Substitutions in an antibody Fv modelled against an antibiotic biosynthesis monooxygenase

The target was an antibiotic biosynthesis monooxygenase from Pseudomonadota, or possibly one domain of it: MLTLIAYLHAKPEKREALEQILRSLVEPTRLEPDCIDYHFHRSVDDPNLFMFYENWRSRESLDQHLAMPHLANFWEHRLDYLESDVDLQFFEMQSALPVSA

The starting Fv, numbered sequentially along each chain, was: VH: QVQLQQSGAELVKPGASVKLSCTPSGFTITDVTIQWVKQRPEQGLEWIGRIYTGGGLIKYDPKFQGKATITADTSSNTAYLQLSSLTSEDTAVYYCASRGLASLAFFTFAYWGQGTTVTVSS VL: DIEMTQSPSSLGVSVGEKVTMSCKSSQNLYFKATQSDALAWYQQKPGQSPKLLIYWATTRYSGVPDRFTGTGSGTDFTLTISSVKAEDLAVYYCQQALKDPRTFGAGTKLELK

Co-folded model of the target and the binder:
Amino acid sequence: MLTLIAYLHAKPEKREALEQILRSLVEPTRLEPDCIDYHFHRSVDDPNLFMFYENWRSRESLDQHLAMPHLANFWEHRLDYLESDVDLQFFEMQSALPVSA
Amino acid sequence: QVQLQQSGAELVKPGASVKLSCTPSGFTITDVTIQWVKQRPEQGLEWIGRIYTGGGLIKYDPKFQGKATITADTSSNTAYLQLSSLTSEDTAVYYCASRGLASLAFFTFAYWGQGTTVTVSS
Amino acid sequence: DIEMTQSPSSLGVSVGEKVTMSCKSSQNLYFKATQSDALAWYQQKPGQSPKLLIYWATTRYSGVPDRFTGTGSGTDFTLTISSVKAEDLAVYYCQQALKDPRTFGAGTKLELK
Repeated sequence: MLTLIAYLHAKPEKREALEQILRSLVEPTRLEPDCIDYHFHRSVDDPNLFMFYENWRSRESLDQHLAMPHLANFWEHRLDYLESDVDLQFFEMQSALPVSA
Repeated sequence: QVQLQQSGAELVKPGASVKLSCTPSGFTITDVTIQWVKQRPEQGLEWIGRIYTGGGLIKYDPKFQGKATITADTSSNTAYLQLSSLTSEDTAVYYCASRGLASLAFFTFAYWGQGTTVTVSS
Repeated sequence: DIEMTQSPSSLGVSVGEKVTMSCKSSQNLYFKATQSDALAWYQQKPGQSPKLLIYWATTRYSGVPDRFTGTGSGTDFTLTISSVKAEDLAVYYCQQALKDPRTFGAGTKLELK
């Protein structure tokens, strides 16, 4: 299992447009068979800062996700929306998944 | 299958303007980014800019700001490149290009139009 | 802007020869999401539009023969044709796809002797 944390810092004038784009990725991504978790966040302290918390079955699963049309369009234009490039951090989960409630 | 159909050759006078068209088939222009590339005779390729109508985004290489204007008309599924104040330096073939929709080649130009030759005669 | 430098400017070869050509970028082209370099190679035959050969520095685009191989990383990239065919007469361009403006090398012209 691969964990990904992605930080996205919007240009102020592009914040609303970026938020709409990022929010639109959530439902299609959750339908991908190898997506375990896909959670979109806005910072409580910085209105221009967004974050995705993601868990994928494998690196191959993430590569298939990157090929989605809407995600590809985002990657192509990301610097039109962002103050700096996406900050991506990859992790391997060291604790067990919680028991389902 | 994607094809990018471009408008025909243009012979124009210095100081004039010209408007070139690029019409995809197989996709709508709201689904992809249309890129524009200049190639002068026996020279390399220069990226002019792009338009992504689905996101309302237009971007230019600074060298072409003031020279090039990129627009689109979603009702006719057509992107346009207008070149103004033409000089002999603008004599070139102009290509439109795009990526594929569902491919890890998303940063690259997978589909190219046939090119439109613009000749600026003095 | 990221400057792309190709060498040599032209090559004369015979059918069946192995050829290599170089592309260097002024900046590192690594793209962390794909863990790959944002470098593409295009082939342009006389009178034709460019055709995508290689993307992510090493991945062949659909329909590209396996005699074409992209290698390299970071700032230094190579396109190799393992056994040149007559149909490979073209100009070959590299392109960085990491940042705007998108930039191309000046090209390497492959000529058959």

All structures and binding outcomes described here were computed rather than measured.

Step 1. VH Gly55Leu, in CDR-H2, left predicted binding essentially unchanged. The glycine had only grazed target Tyr81, whereas leucine packed against target Ile21. Elsewhere, several contacts with target Glu76 were lost, which may have offset the added hydrophobic contact. The starting design remained the reference, the best design so far.

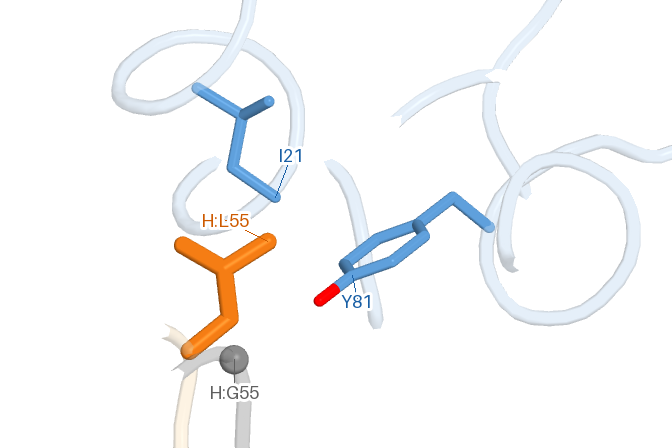
VH Gly55Leu beside target Ile21 and Tyr81, with the old side chain in gray, the new one in orange and target residues in blue. Throughout, dashed lines are the polar contacts of just the one model drawn; the text goes by what most predictions agree on, which may be fewer bonds.

Step 2. VH Phe106Tyr, in CDR-H3, had no appreciable effect on predicted affinity and was not retained. Both rings lay against target Ala72 and Trp75. The hydroxyl found no hydrogen-bonding partner on the target, suggesting that this site mainly used the ring's nonpolar surface.

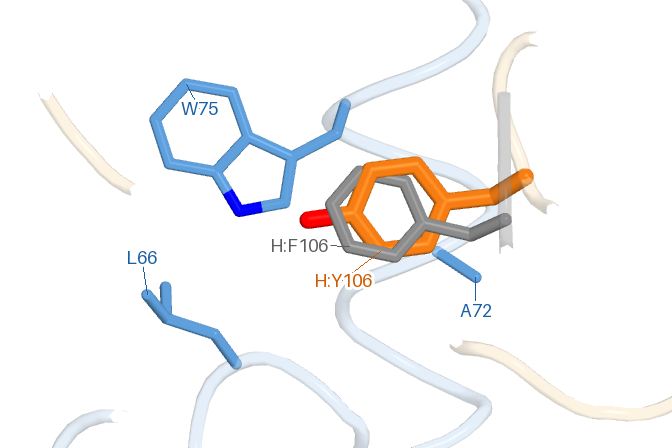
VH Phe106Tyr with target Leu66, Ala72 and Trp75.

Step 3. VH Thr33Asn in CDR-H1, with VH Leu104Asp and Phe107Pro in CDR-H3, was predicted to impair binding severely. No reliable complex emerged. In the reference, VH Thr33 hydrogen-bonded to target Glu76 and His77, VH Leu104 packed on target Asp63, Leu66 and Ala67, and VH Phe107 on target Trp75 and Glu76. A carboxylate near target Asp63 or a proline constraining the loop could each have been harmful, but their effects were not separated.

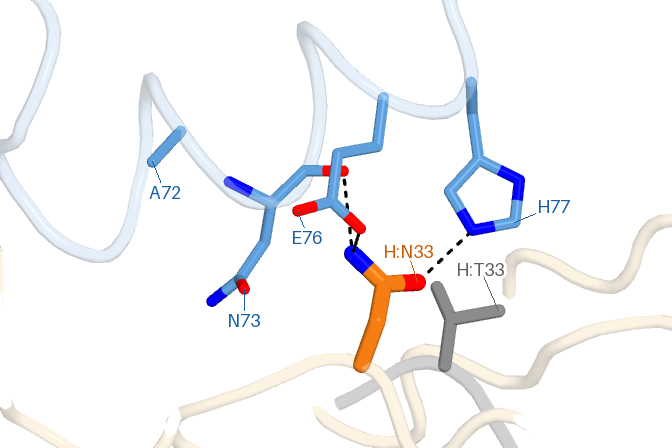
VH Thr33Asn with target Ala72, Asn73, Glu76 and His77.

Step 4. With VH Tyr52Asn in CDR-H2 and VH Arg99Pro and Ala102Gly in CDR-H3, predicted affinity fell sharply. The variant could not be placed with confidence. It lacked the ring that had covered target Asn73 and His77, as well as the arginine that had hydrogen-bonded to target Asn73 and formed a salt bridge with Glu76. These losses seem likelier causes than the change at VH Ala102, which had no stable contact.

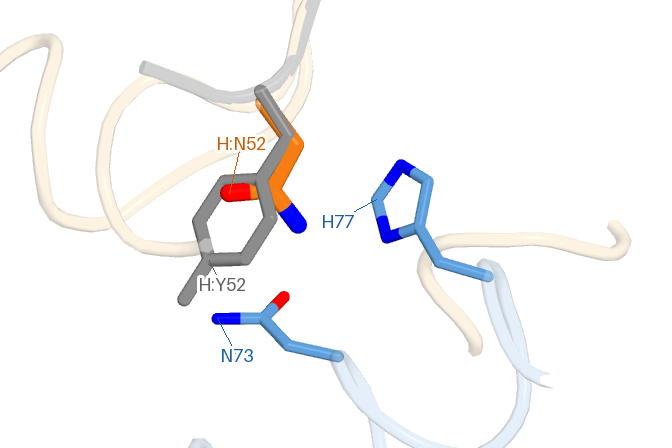
VH Tyr52Asn near target Asn73 and His77, with the variant superimposed on the earlier design's pose.

Step 5. VH Tyr52Phe and Gly55Leu in CDR-H2, together with VH Ser103Asn in CDR-H3, improved predicted binding. VH Phe52 kept the packing on target Asn73 and His77 without tyrosine's hydrogen bond to Asn73, so that bond appeared dispensable. VH Leu55 again reached target Ile21, while VH Asn103, like the serine, only brushed target Ala67. Since the leucine alone had been neutral, the gain presumably required at least one of its companions. This variant became the reference.

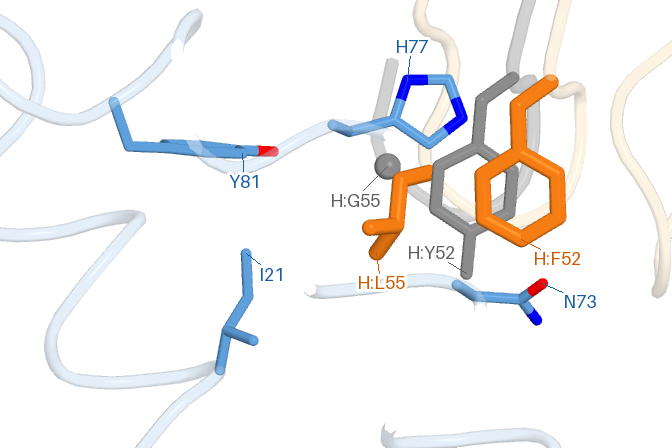
VH Tyr52Phe and Gly55Leu with target Ile21, Asn73, His77 and Tyr81.

Step 6. Predicted affinity rose with VL Lys32Thr, in CDR-L1. The lysine had hydrogen-bonded to the backbone of target Leu88 and packed on Leu88 and Phe90, both strand residues. Threonine made only glancing contact there, but VL Phe31 now packed on target Val86 and VL Gln35 on target Phe90. A shorter, uncharged side chain may have let the loop settle against this hydrophobic patch. The substitution was carried forward.

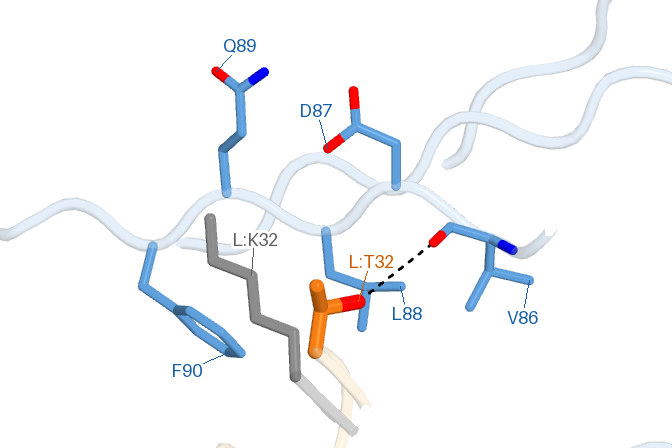
VL Lys32Thr beside target Val86, Leu88 and Phe90.

Step 7. For VH Leu55Tyr and Leu57Thr in CDR-H2, combined with VH Phe107Leu in CDR-H3, the predicted effect was positive. VH Leu55 had been making only marginal contact, whereas tyrosine packed among target Ile21, Asn73, Phe74, His77 and Tyr81 and hydrogen-bonded to the Phe74 backbone. VH Thr57 largely withdrew from target His77 and Tyr81, perhaps making room for the ring. VH Leu107 kept the contact with target Trp75 but not Arg78. The tyrosine was the most plausible contributor, although it was not tested alone. All three substitutions entered the reference.

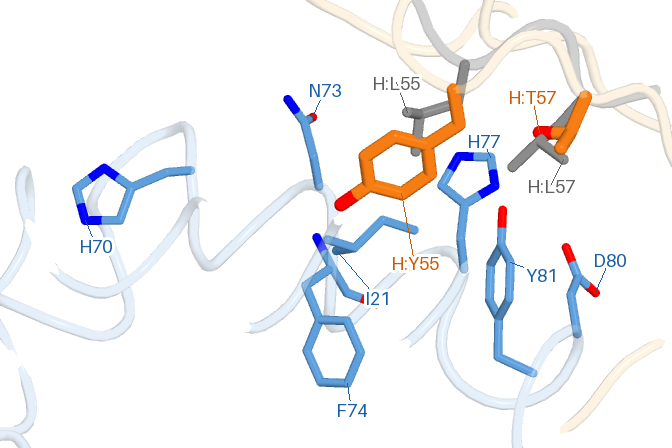
VH Leu55Tyr and Leu57Thr with target Ile21, Asn73, Phe74, His77 and Tyr81.

Step 8. VL Phe31Tyr, in CDR-L1, reduced predicted binding and was discarded. The ring still packed on target Trp75 and Arg78, and the variant even gained a hydrogen bond to Arg78. However, VL Thr32 lost its packing on target Leu88, and VL Ala33 its packing on target Leu66. Accommodating the hydroxyl may have shifted the loop at a cost greater than the new bond repaid.

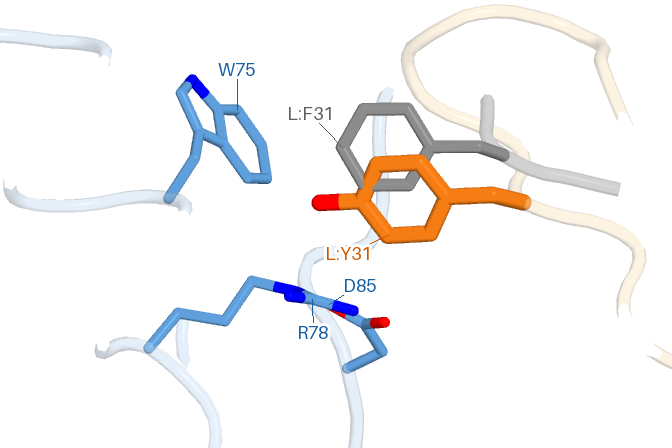
VL Phe31Tyr with target Trp75, Arg78 and Asp85.

Step 9. Predicted affinity was much lower after VH Tyr55Leu and Thr57Leu in CDR-H2 and VH Arg99Gly in CDR-H3. VH Leu57 regained target His77 and Tyr81, but VH Leu55 retained only target Ile21 from the tyrosine's broad footprint. Glycine supplied none of the arginine's contacts with target Ala72, Asn73 and Glu76, and VH Leu104 slipped off target Leu66 and Ala67. Weakening both loops at once probably explained the size of the fall.

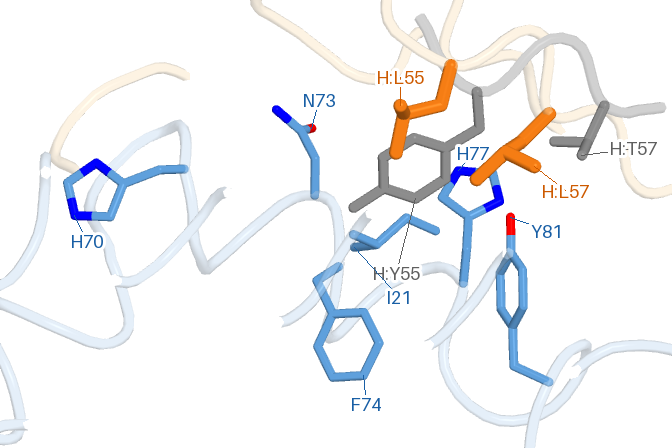
VH Tyr55Leu and Thr57Leu with target Ile21, Asn73, Phe74, His77 and Tyr81.

Step 10. VH Arg99Met alone was predicted to impair binding. Methionine packed on target Ala72 and Asn73 but replaced neither the hydrogen bond to Asn73 nor the salt bridge with Glu76. As with glycine at this CDR-H3 position, VH Thr33 exchanged its hydrogen bond to target Glu76 for bonds to Asn73. The arginine thus appeared both to complement the target's charge and to organize neighboring polar contacts, and it was kept.

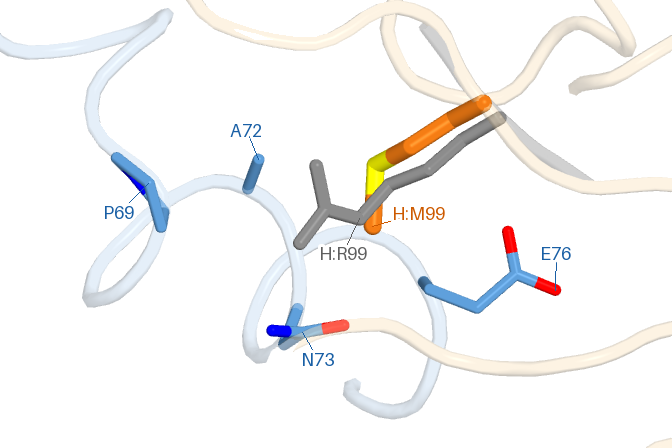
VH Arg99Met with target Ala72, Asn73 and Glu76.

Step 11. The predicted effect of VH Thr33Lys in CDR-H1, VL Ala33Tyr in CDR-L1 and VL Arg102Tyr in CDR-L3 was strongly negative. No dependable binding pose was obtained. VH Thr33 had fitted against target Glu76 and His77, and VL Ala33 against target Leu66 and Trp75, with its backbone hydrogen-bonded to target Arg59. Larger side chains may have crowded either site. VL Arg102 had only skimmed target Glu76.

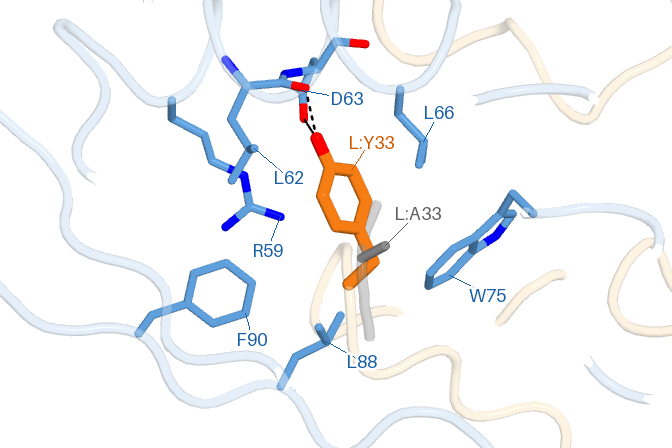
VL Ala33Tyr with target Arg59, Leu66, Trp75 and Leu88.

Step 12. VH Thr33Val in CDR-H1, VH Ala102Ile in CDR-H3 and VL Ala33Ile in CDR-L1 greatly reduced predicted binding. Valine resembles threonine in shape but lacks its hydroxyl, and the hydrogen bonds to target Glu76 and His77 disappeared. VL Ile33 extended its packing to target Val86 and Leu88 but lost the backbone bond to Arg59, while VH Ile102 made no lasting contact. Added hydrophobic surface apparently failed to compensate for the missing polar interactions.

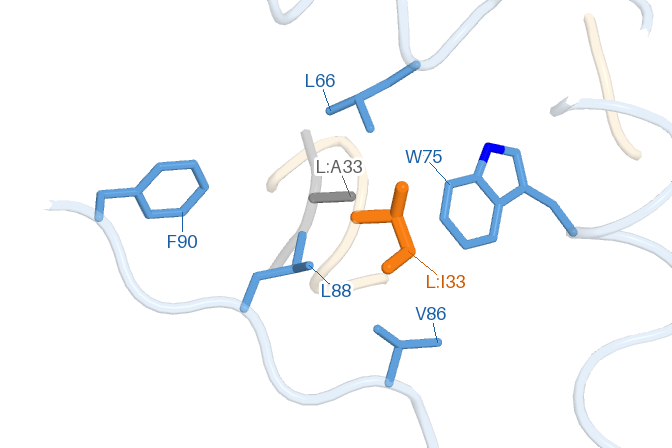
VL Ala33Ile with target Leu66, Trp75, Val86 and Leu88.

Step 13. Predicted affinity dropped steeply with VH Arg50Lys in CDR-H2, VH Leu107Tyr in CDR-H3 and VL Lys99His in CDR-L3. VH Lys50 paired with target Glu76 instead of Asp80 and lacked arginine's hydrogen bond to His77, while VH Arg99 lost its own salt bridge with target Glu76. VL His99 loosened the contact with target Leu79. VH Tyr107 added hydrogen bonds to target Arg78 and the Trp75 backbone, but the disturbed charge pairing may have outweighed them.

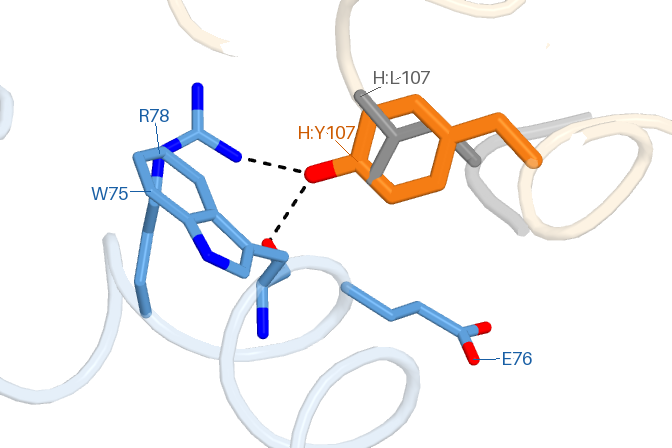
VH Leu107Tyr with target Trp75, Glu76 and Arg78.

Step 14. Predicted affinity was lower with the CDR-H3 substitutions VH Asn103Gln, Leu104Phe and Phe106Met. Methionine preserved the packing on target Leu66, Ala72 and Trp75, and glutamine gained packing on target Gln64 and Ala67. VH Phe104, however, kept only target Asp63 and lost Leu66 and Ala67. A flat ring may have fitted this helical surface less well than branched leucine, though the variant did not isolate that change.

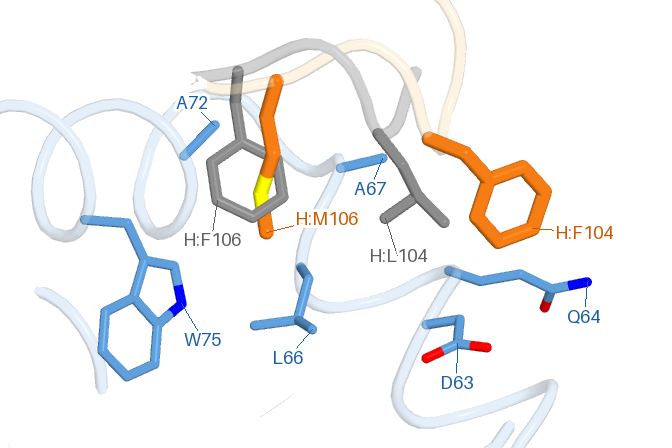
VH Leu104Phe and Phe106Met with target Asp63, Leu66, Ala67, Ala72 and Trp75.

Step 15. VH Phe52Lys in CDR-H2, VH Leu107His in CDR-H3 and VL Thr34Met in CDR-L1 had a large negative predicted effect. The pose was too uncertain for new contacts to be assigned. More polar residues had replaced the phenylalanine on target Asn73 and His77 and the leucine on target Trp75, plausibly weakening both patches. VL Thr34 had been at the fringe, near target Arg59 and Leu66.

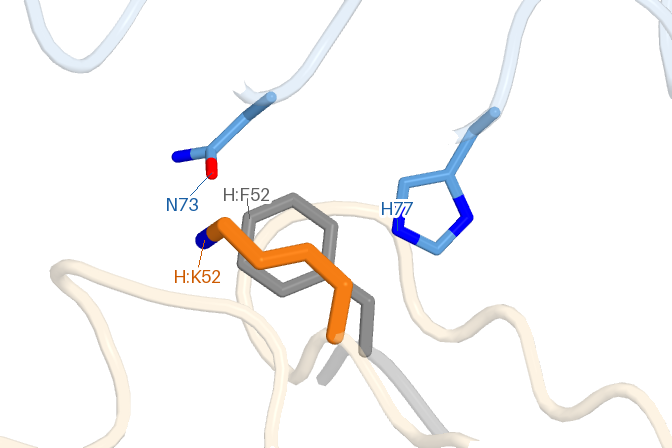
VH Phe52Lys with target Asn73 and His77.

Step 16. Predicted binding was about the same with VL Thr58Ser, in CDR-L2. Neither residue made steady contact with the target, so removing a methyl group presumably mattered little. The reference from step 7 stood.

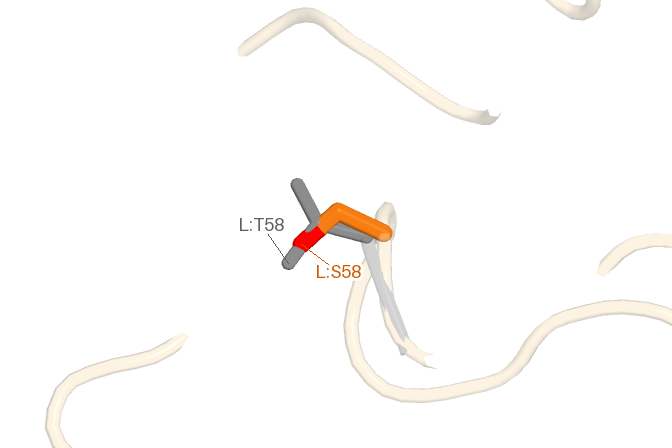
VL Thr58Ser, with no target residue near enough to be drawn.

Step 17. VH Thr33Asn in CDR-H1, with VH Ala102Gln and Leu104Tyr in CDR-H3, was predicted to impair binding substantially. Asparagine maintained threonine's contacts with target Glu76 and His77, although VH Arg50 lost its hydrogen bond to target His77. VH Gln102 remained peripheral. VH Tyr104 hydrogen-bonded to target Asp63 but, like phenylalanine earlier, left Leu66 and Ala67. That recurring loss may have contributed, but the contacts did not fully explain so large a fall.

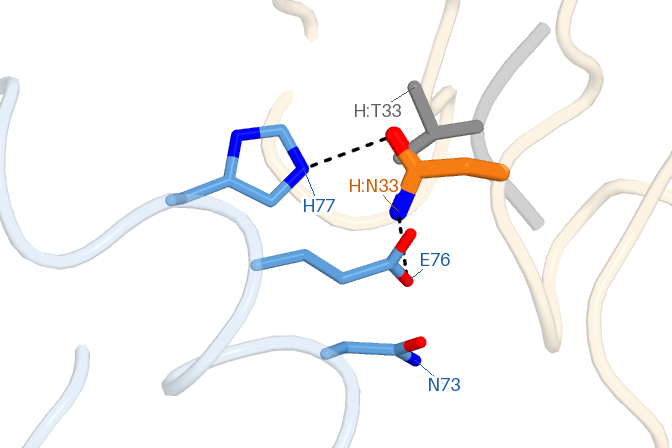
VH Thr33Asn with target Asn73, Glu76 and His77.

Step 18. VL Thr32Ser, in CDR-L1, left predicted affinity virtually unchanged and was not adopted. Serine kept the packing on target Leu88 and added a hydrogen bond to the Val86 backbone. Either small hydroxyl-bearing residue seemed adequate, with no evident benefit from the extra bond.

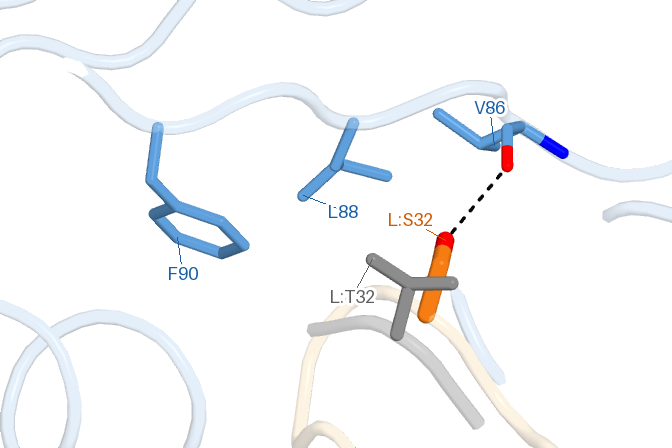
VL Thr32Ser with target Val86, Leu88 and Phe90.

The best design overall was the reference established in step 7, whose predicted affinity was far higher than that of the starting Fv and whose interface was modelled with confidence. It carried VH Tyr52Phe, Gly55Tyr, Leu57Thr, Ser103Asn and Phe107Leu, and VL Lys32Thr: VH: QVQLQQSGAELVKPGASVKLSCTPSGFTITDVTIQWVKQRPEQGLEWIGRIFTGYGTIKYDPKFQGKATITADTSSNTAYLQLSSLTSEDTAVYYCASRGLANLAFLTFAYWGQGTTVTVSS VL: DIEMTQSPSSLGVSVGEKVTMSCKSSQNLYFTATQSDALAWYQQKPGQSPKLLIYWATTRYSGVPDRFTGTGSGTDFTLTISSVKAEDLAVYYCQQALKDPRTFGAGTKLELK

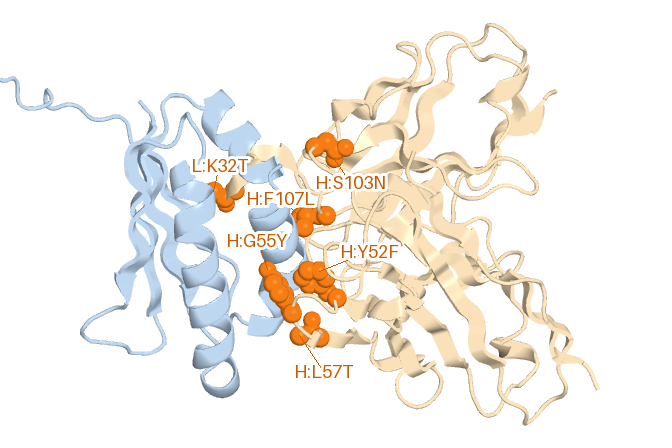
The final complex, with the target in pale blue, the Fv in pale orange and side chains differing from the start as orange spheres.

Against this target, the predictions favored a polar core along the helical stretch from Ala72 to Tyr81. Arginine at VH 99 paired with target Glu76, VH Arg50 and Lys59 with target Asp80, and VH Thr33 hydrogen-bonded to target Glu76 and His77. Around this core they favored close packing: phenylalanine at VH 52, tyrosine at VH 55 between target Ile21 and Tyr81, leucine at VH 104 on target Leu66 and Ala67, and nonpolar side chains at VH 106, VH 107 and VL 31 around target Trp75. Near the target's Leu88 strand, they favored threonine or serine at VL 32, with alanine at VL 33.

Single substitutions argued against removing the charge at VH 99, placing tyrosine at VL 31 or keeping lysine at VL 32. Less certainly, because they came in combinations, the predictions disfavored replacing VH Thr33 or Arg50, enlarging VL Ala33, putting an aromatic or acidic residue at VH 104, and exchanging the VH 52 ring for a polar side chain. A new hydrogen bond did not by itself raise predicted affinity, and the favored designs preserved the existing packing and the salt bridge to target Glu76.